The target is a tetratricopeptide-like helical domain superfamily protein from Helianthus annuus.

Target sequence: MVAPIRHVRRCLSYLMINKAEEALRDAMQAQIINPEWSLAFYLQTAALLSLGILDKDAHEMLEDAIFLDSQRKIHWYA

Starting nanobody (the binder), numbered sequentially along the chain: QVQLVESGGGLVQAGGSLRLSCAASGFTSGIYQMYWYRQAPGKEREWVAAIVPVVDLAEYADSVKGRFTISRDNAKNTVYLQMNSLKPEDTAVYYCYVLRRGHYWGQGTQVTVSA

Predicted structure:
Amino acid sequence: MVAPIRHVRRCLSYLMINKAEEALRDAMQAQIINPEWSLAFYLQTAALLSLGILDKDAHEMLEDAIFLDSQRKIHWYA
Amino acid sequence: QVQLVESGGGLVQAGGSLRLSCAASGFTSGIYQMYWYRQAPGKEREWVAAIVPVVDLAEYADSVKGRFTISRDNAKNTVYLQMNSLKPEDTAVYYCYVLRRGHYWGQGTQVTVSA
Repeated sequence: MVAPIRHVRRCLSYLMINKAEEALRDAMQAQIINPEWSLAFYLQTAALLSLGILDKDAHEMLEDAIFLDSQRKIHWYA
Repeated sequence: QVQLVESGGGLVQAGGSLRLSCAASGFTSGIYQMYWYRQAPGKEREWVAAIVPVVDLAEYADSVKGRFTISRDNAKNTVYLQMNSLKPEDTAVYYCYVLRRGHYWGQGTQVTVSA
């Protein structure tokens, strides 16, 4: 099984060369491996925007990424 | 009330086909992604397929690639899983899943493939 970070790196590389569909596939795989990983949702949003999708679906995906970030609680100080 | 309802499971002989449906309701907006997972007795739940309907993009686990096809009905927030060339190893409870500011799982539908 490929580690989720390898999918993130390949996704970023694909975005840099304007291969947005391929980037979306890698971001989806990162999310599948780690379903609560907000970075995977931000990357999926970036890929959708690069495909020219600026509508409600891209907005909702960004909102889901923000939701996941809000669920991460750091209690190292307690 | 948010609900995911799977249907279409059953008993089928190896080599046969089944079509699963997942109907989503109670979400305040449409569903932009839907996932199929499965869990066989004594095993961990595993991912099977996913779809991003807005770009008609589908992904599949290697074990089902070429045999399963995920699709959607844009008008009804319904996603389908067409399962062809079924094998006994495909026997499992199949679940649909959505993440929309919460984790939502269906109740599951049993698929049994006999040798």

All structures and outcomes described here are computed, and none rests on measurement.

## Variant 1

The binder receives Y32A (CDR1), V54A (CDR2) and H103Q (CDR3). Y32 lies against target D57, E60 and M61 and hydrogen-bonds to D64, V54 touches target I53, and H103 hydrogen-bonds to target E36. Introduced into the starting design, the substitutions produce no net change in predicted binding and are dropped. A32 only grazes M61, A54 meets D57, and Q103 keeps the hydrogen bond. The tyrosine appears dispensable here.

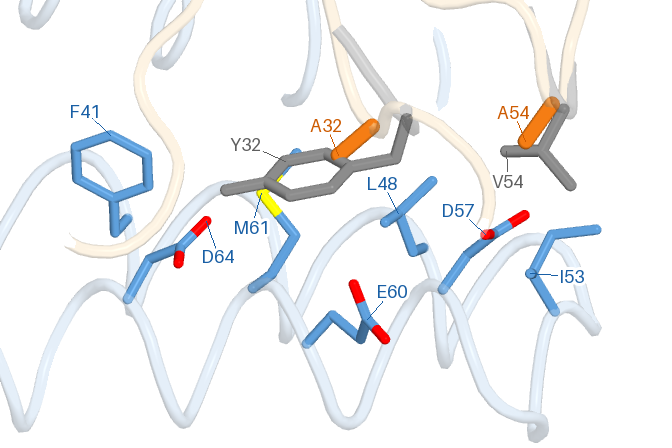
Y32A and V54A near target I53, D57 and M61, with old side chains gray, new ones orange and target residues blue. Dashes in these pictures mark polar contacts in a single prediction; only those that persist from model to model count as bonds in the text.

## Variant 2

V54G and V55I alter two binder residues touching target I53, while R100I removes CDR3 salt bridges to target E60 and D64. The predicted effect on affinity is detrimental, and the starting design stays. No reliable complex emerges, so contacts cannot explain the loss.

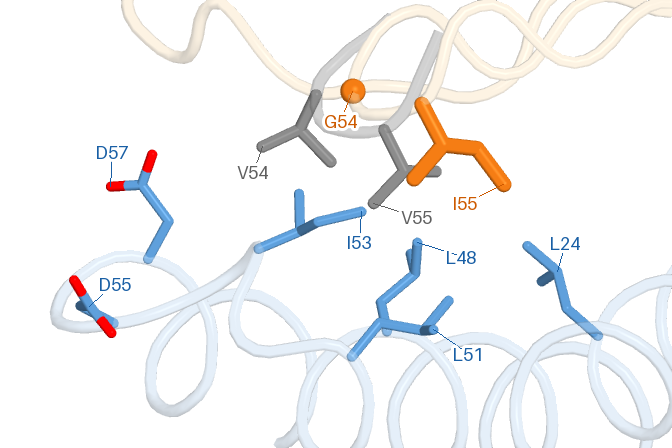
V55I and V54G near target L51, I53 and D57.

## Variant 3

Y32F removes the binder hydroxyl that bonds to target D64, and G102R enlarges a CDR3 residue grazing target F67. The model estimates that binding is unchanged, and neither is kept. F32 contacts target L48, D57 and M61, while R102 finds no lasting partner. The hydroxyl seems to contribute little net benefit.

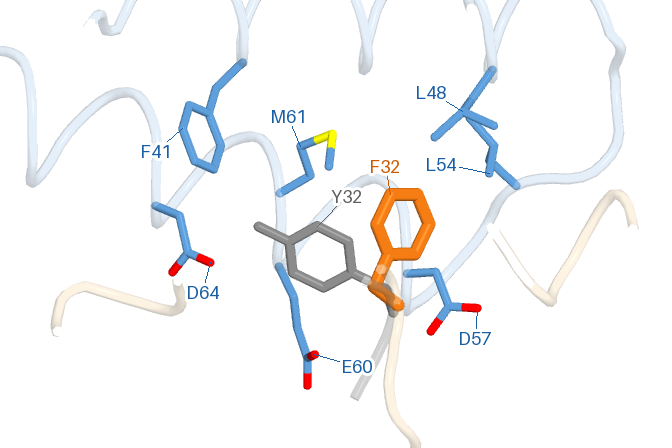
Y32F near target L48, D57, M61 and D64.

## Variant 4

L99F replaces a CDR3 leucine resting against target F41. The variant's predicted affinity increases greatly, and it becomes the working design. F99 retains F41 and also reaches target D64, F67 and L68. The larger ring probably fills this mostly hydrophobic patch more completely.

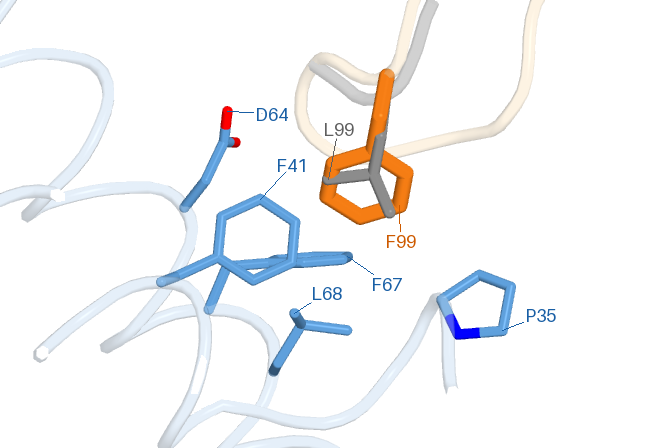
L99F near target F41, D64, F67 and L68.

## Variant 5

Y32G removes the binder ring lying along target D57, E60, M61 and D64, and V55I extends a side chain touching target L48 and I53. The pair is predicted to enhance affinity, and both enter the working design. G32 has no persistent contact, I55 touches I53, and binder V52 gains target L24. These contacts do not readily explain the gain.

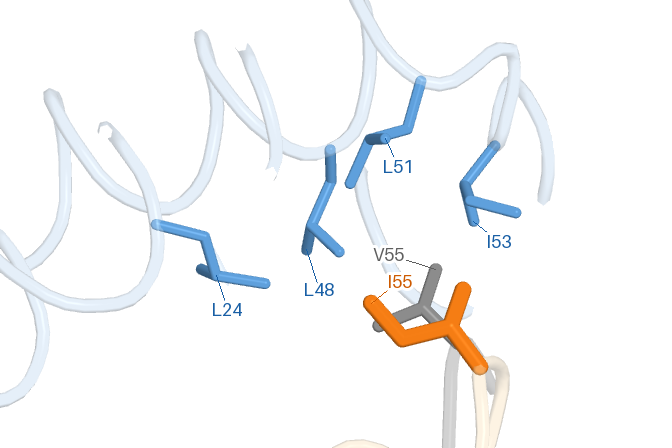
V55I near target L24, L48 and I53.

## Variant 6

The binder receives V54A, F99Y and R101E. V54 touches target I53 and D57, F99 occupies the F41 patch, and R101 forms salt bridges with target E60 and D64. Together they produce no net change in predicted binding and are dropped. A54 keeps I53, and Y99 loses only F67. E101 sits near the like-charged E63 and D64 but preserves a backbone hydrogen bond to D64. Binder R100 gains salt bridges to E60 and E63, possibly compensating.

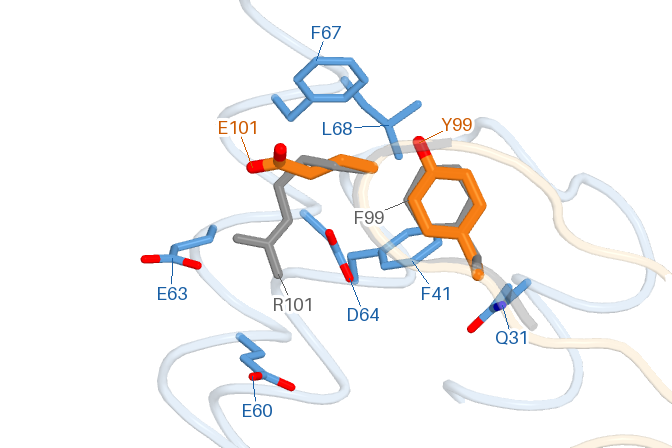
F99Y and R101E near target F41, E63, D64 and F67.

## Variant 7

G30N alters a CDR1 residue grazing target K56, while R100Q and R101N remove the binder's salt bridges to target D64 and E60. The expected effect on affinity is strongly detrimental, and none is kept. N30 and Q100 make only marginal contacts, while N101 retains F67 and the backbone bond. Since variant 6 tolerates losing R101, this acidic surface may need at least the arginine at 100.

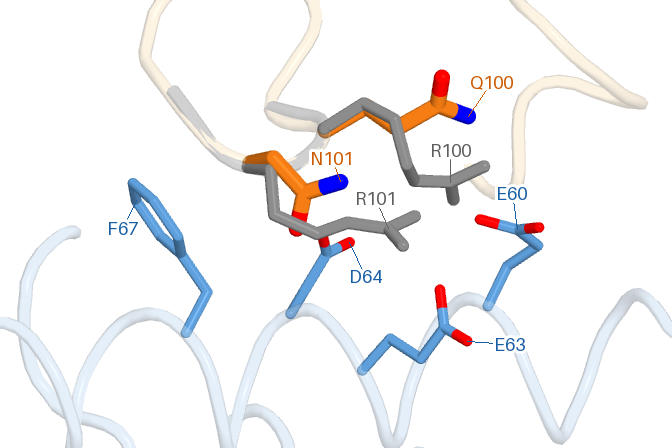
R101N and R100Q near target E60, E63 and D64.

## Variant 8

G32Y and P53K replace two binder residues lacking stable target contacts. The model estimates that they diminish binding, and both are dropped. Y32 recovers its earlier contacts, including the hydrogen bond to target D64, while K53 only brushes target D57. Losing proline may loosen CDR2, although the substitutions are not separated.

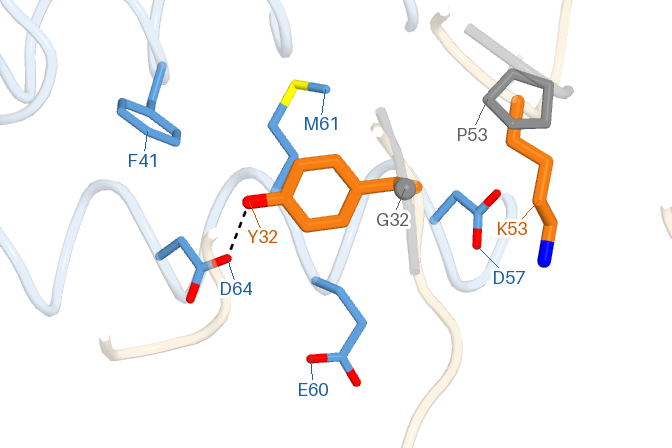
G32Y and P53K near target D57, E60, M61 and D64.

## Variant 9

The binder receives T28P, I55V and F99Y. T28 has no regular target partner, I55 touches target I53, and F99 occupies the F41 patch. Predicted affinity is maintained, and the working design stays. P28 remains unengaged, V55 touches target L51 and I53, and Y99 again loses F67. Valine at 55 and tyrosine at 99 both seem acceptable.

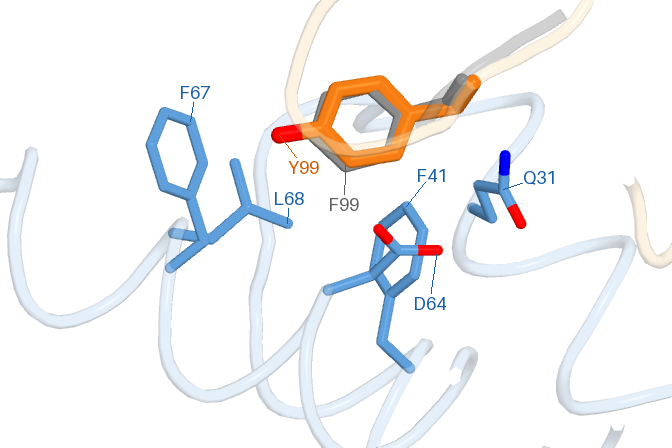
F99Y near target F41, D64, F67 and L68.

## Variant 10

L57I changes a CDR2 residue against target E21 and R25, and G102V enlarges the binder glycine grazing target F67. The pair is predicted to reduce affinity sharply and is dropped. I57 adds target L24, V102 has no lasting contact, and binder F99 loses F67. Branching near the backbone may suit either loop poorly, but the contacts do not explain so large a loss.

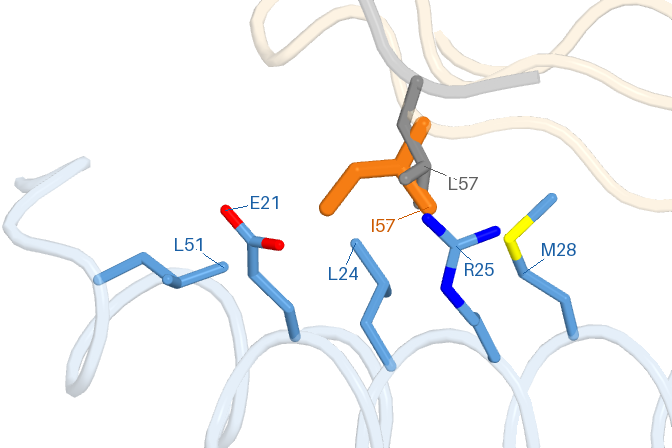
L57I near target E21, L24 and R25.

## Variant 11

The binder receives L57V, R100K and H103Y. L57 touches target E21 and R25, R100 pairs with target D64, and H103 contacts target P35 and hydrogen-bonds to E36. The substitutions produce a loss in predicted binding and are dropped. V57 adds L24, K100 pairs with E60 instead, and Y103 keeps the hydrogen bond but loses P35. Lysine may not reproduce arginine's multipoint bonding, though any of the three could be responsible.

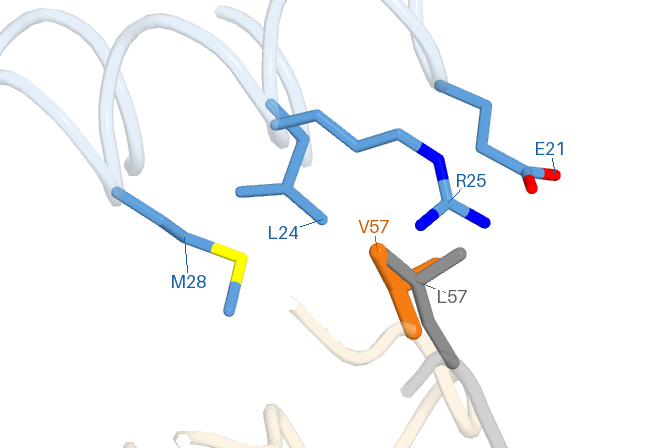
L57V near target E21, L24 and R25.

## Variant 12

The binder receives Q33I, Y35V and R101P. In CDR1, Q33 hydrogen-bonds to target Q44, while Y35 bonds to target Q31 and touches I32. R101 holds its salt bridges and backbone bond to target D64. The predicted effect on affinity is strongly detrimental, and none is kept. I33 touches target M28 and Q44, V35 scarcely reaches I32, and P101, lacking an amide hydrogen, merely rests on D64 and F67. Losing hydrogen bonds at all three positions is a plausible cause.

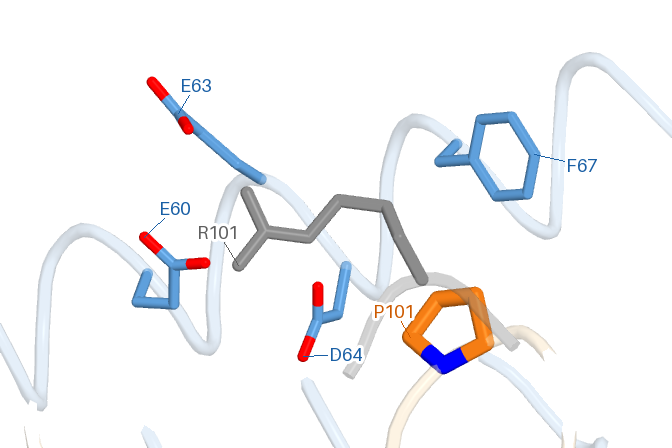
R101P near target D64 and F67.

## Variant 13

F99Y, R100G and H103Q alter binder residues engaging target F41, D64 and E36, respectively. The model estimates that binding is greatly diminished, and the working design stays. The complex cannot be placed with confidence. F99Y and H103Q both appear in neutral variants, which casts suspicion on R100G.

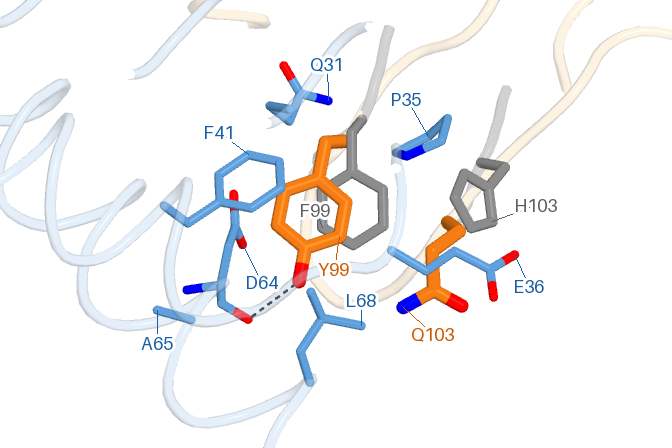
F99Y and H103Q near target E36, F41 and L68.

## Variant 14

The binder receives G32Y, Y35F and R101F. G32 is unengaged, Y35 bonds to target Q31 and touches I32, and R101 pairs with target E60 and D64 beside F67. Predicted affinity increases, and all three enter the working design. Y32 regains its contacts, F35 lies against target M28, Q31 and I32, and F101 covers target E63 and F67 while keeping the backbone bond. Binder Q33 now also bonds to Q31. Improved nonpolar packing may underlie the gain, but no substitution is isolated.

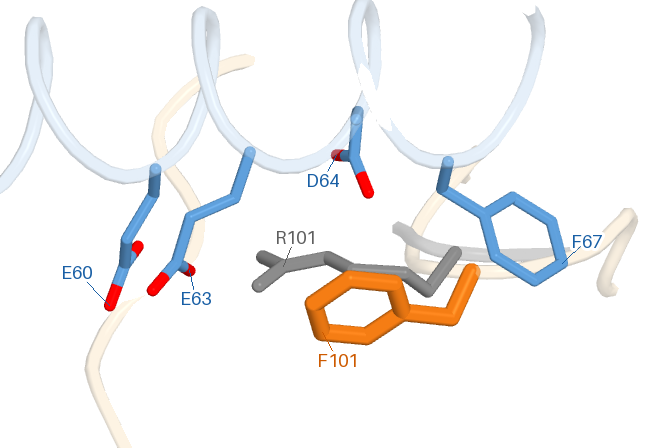
R101F near target E63, D64 and F67.

## Variant 15

F101W enlarges the binder ring touching target E63 and F67. The change is predicted to be affinity-neutral and is not kept. W101 makes the same contacts, including the backbone bond, so the extra ring area apparently adds little.

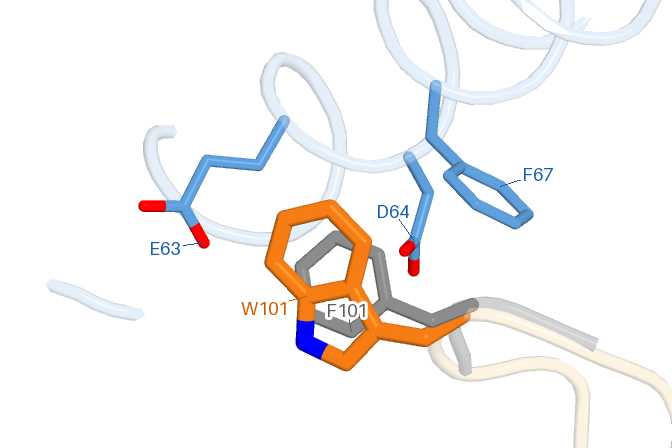
F101W near target E63, D64 and F67.

## Variant 16

F99H replaces the binder ring contacting target F41, D64, F67 and L68. It produces a large loss in predicted binding and is dropped. H99 keeps all but F67. Because the tolerated tyrosine also loses that contact, histidine's smaller, more polar ring is the likelier cause.

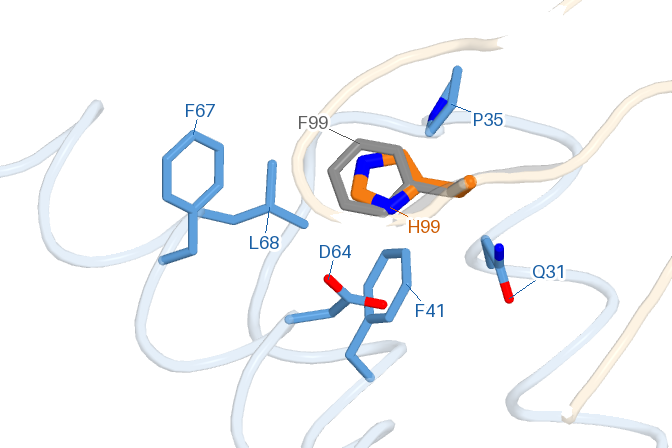
F99H near target F41, F67 and L68.

## Variant 17

The binder receives S29M, Q33D and L57F. S29 touches target K56 and hydrogen-bonds to E60, Q33 bonds to target Q31 and Q44, and L57 touches target E21, L24 and R25. The expected effect on affinity is strongly detrimental, and none is kept. M29 disengages, D33 touches target M28 without hydrogen bonding, and F57 shifts to R25 and M28. The lost CDR1 hydrogen bonds may account for part of the cost.

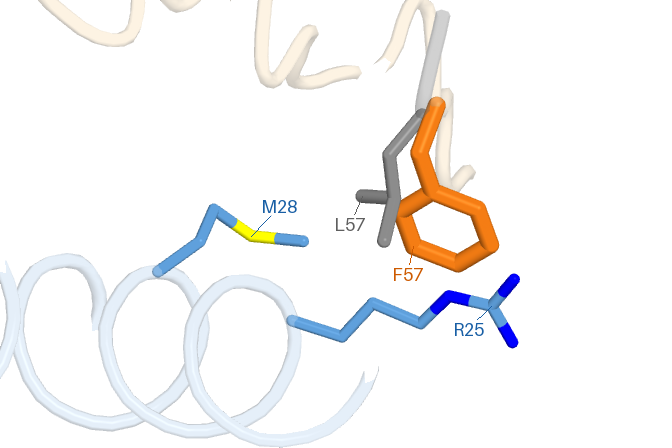
L57F near target R25 and M28, with the old binder laid onto the new pose.

## Variant 18

F35Y alters the binder ring against target M28, Q31 and I32, and R100F removes salt bridges to target E60, E63 and D64. The model estimates that binding is greatly diminished, and both are dropped. Y35 bonds to Q31 but loses M28, while F100 touches only E60. Earlier working designs accommodate Y35, so the lost charge is the stronger suspect.

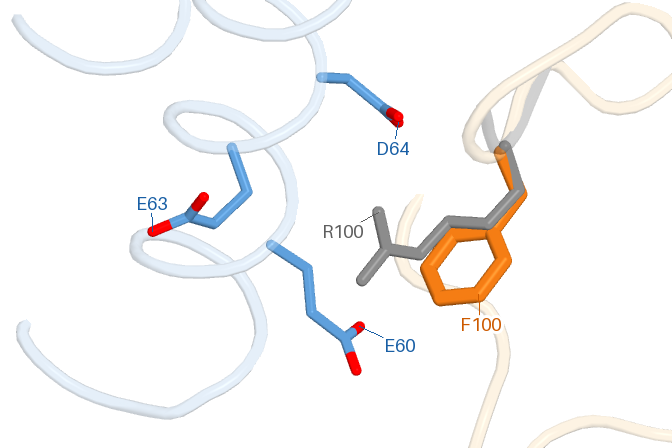
R100F near target E60, E63 and D64.

## Final design and target preferences

Variant 14 is the best design, with a confidently modelled interface and predicted binding far above that of the start. Its net substitutions are Y35F, V55I, L99F and R101F.

Final sequence: QVQLVESGGGLVQAGGSLRLSCAASGFTSGIYQMFWYRQAPGKEREWVAAIVPVIDLAEYADSVKGRFTISRDNAKNTVYLQMNSLKPEDTAVYYCYVFRFGHYWGQGTQVTVSA

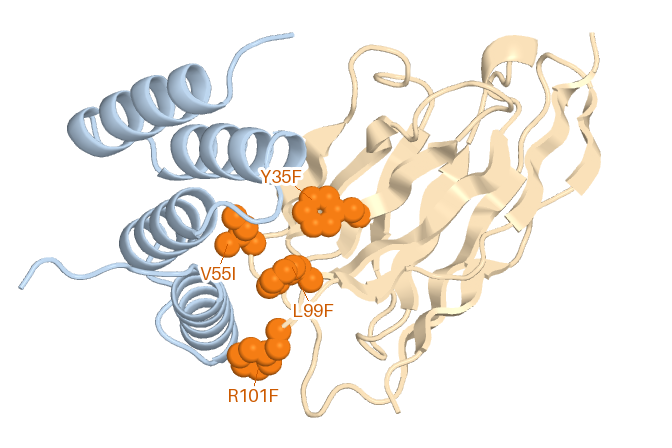
The final complex, with the target pale blue, the binder pale orange and side chains differing from the start as orange spheres.

The predictions most clearly favor a large, mostly nonpolar ring at binder position 99, against target F41, F67 and L68. Phenylalanine provides the only isolated gain, tyrosine appears tolerated, and histidine is disfavored. They also favor R100 facing target E60, E63 and D64: every variant replacing it fares worse, although always with other substitutions present. Position 101 needs no positive charge and accepts phenylalanine or tryptophan beside target F67, with its backbone bond to D64 intact.

On more tentative evidence, the predictions favor binder Q33 for hydrogen bonds to target Q31 and Q44, an aromatic residue at 35 against target I32, and L57 against target E21, L24 and R25. Position 32 is permissive despite its many contacts, and 55 accepts valine or isoleucine beside target I53. The modelled results argue against proline at 101, removing the CDR1 hydrogen bonds, and replacing L57 or R100.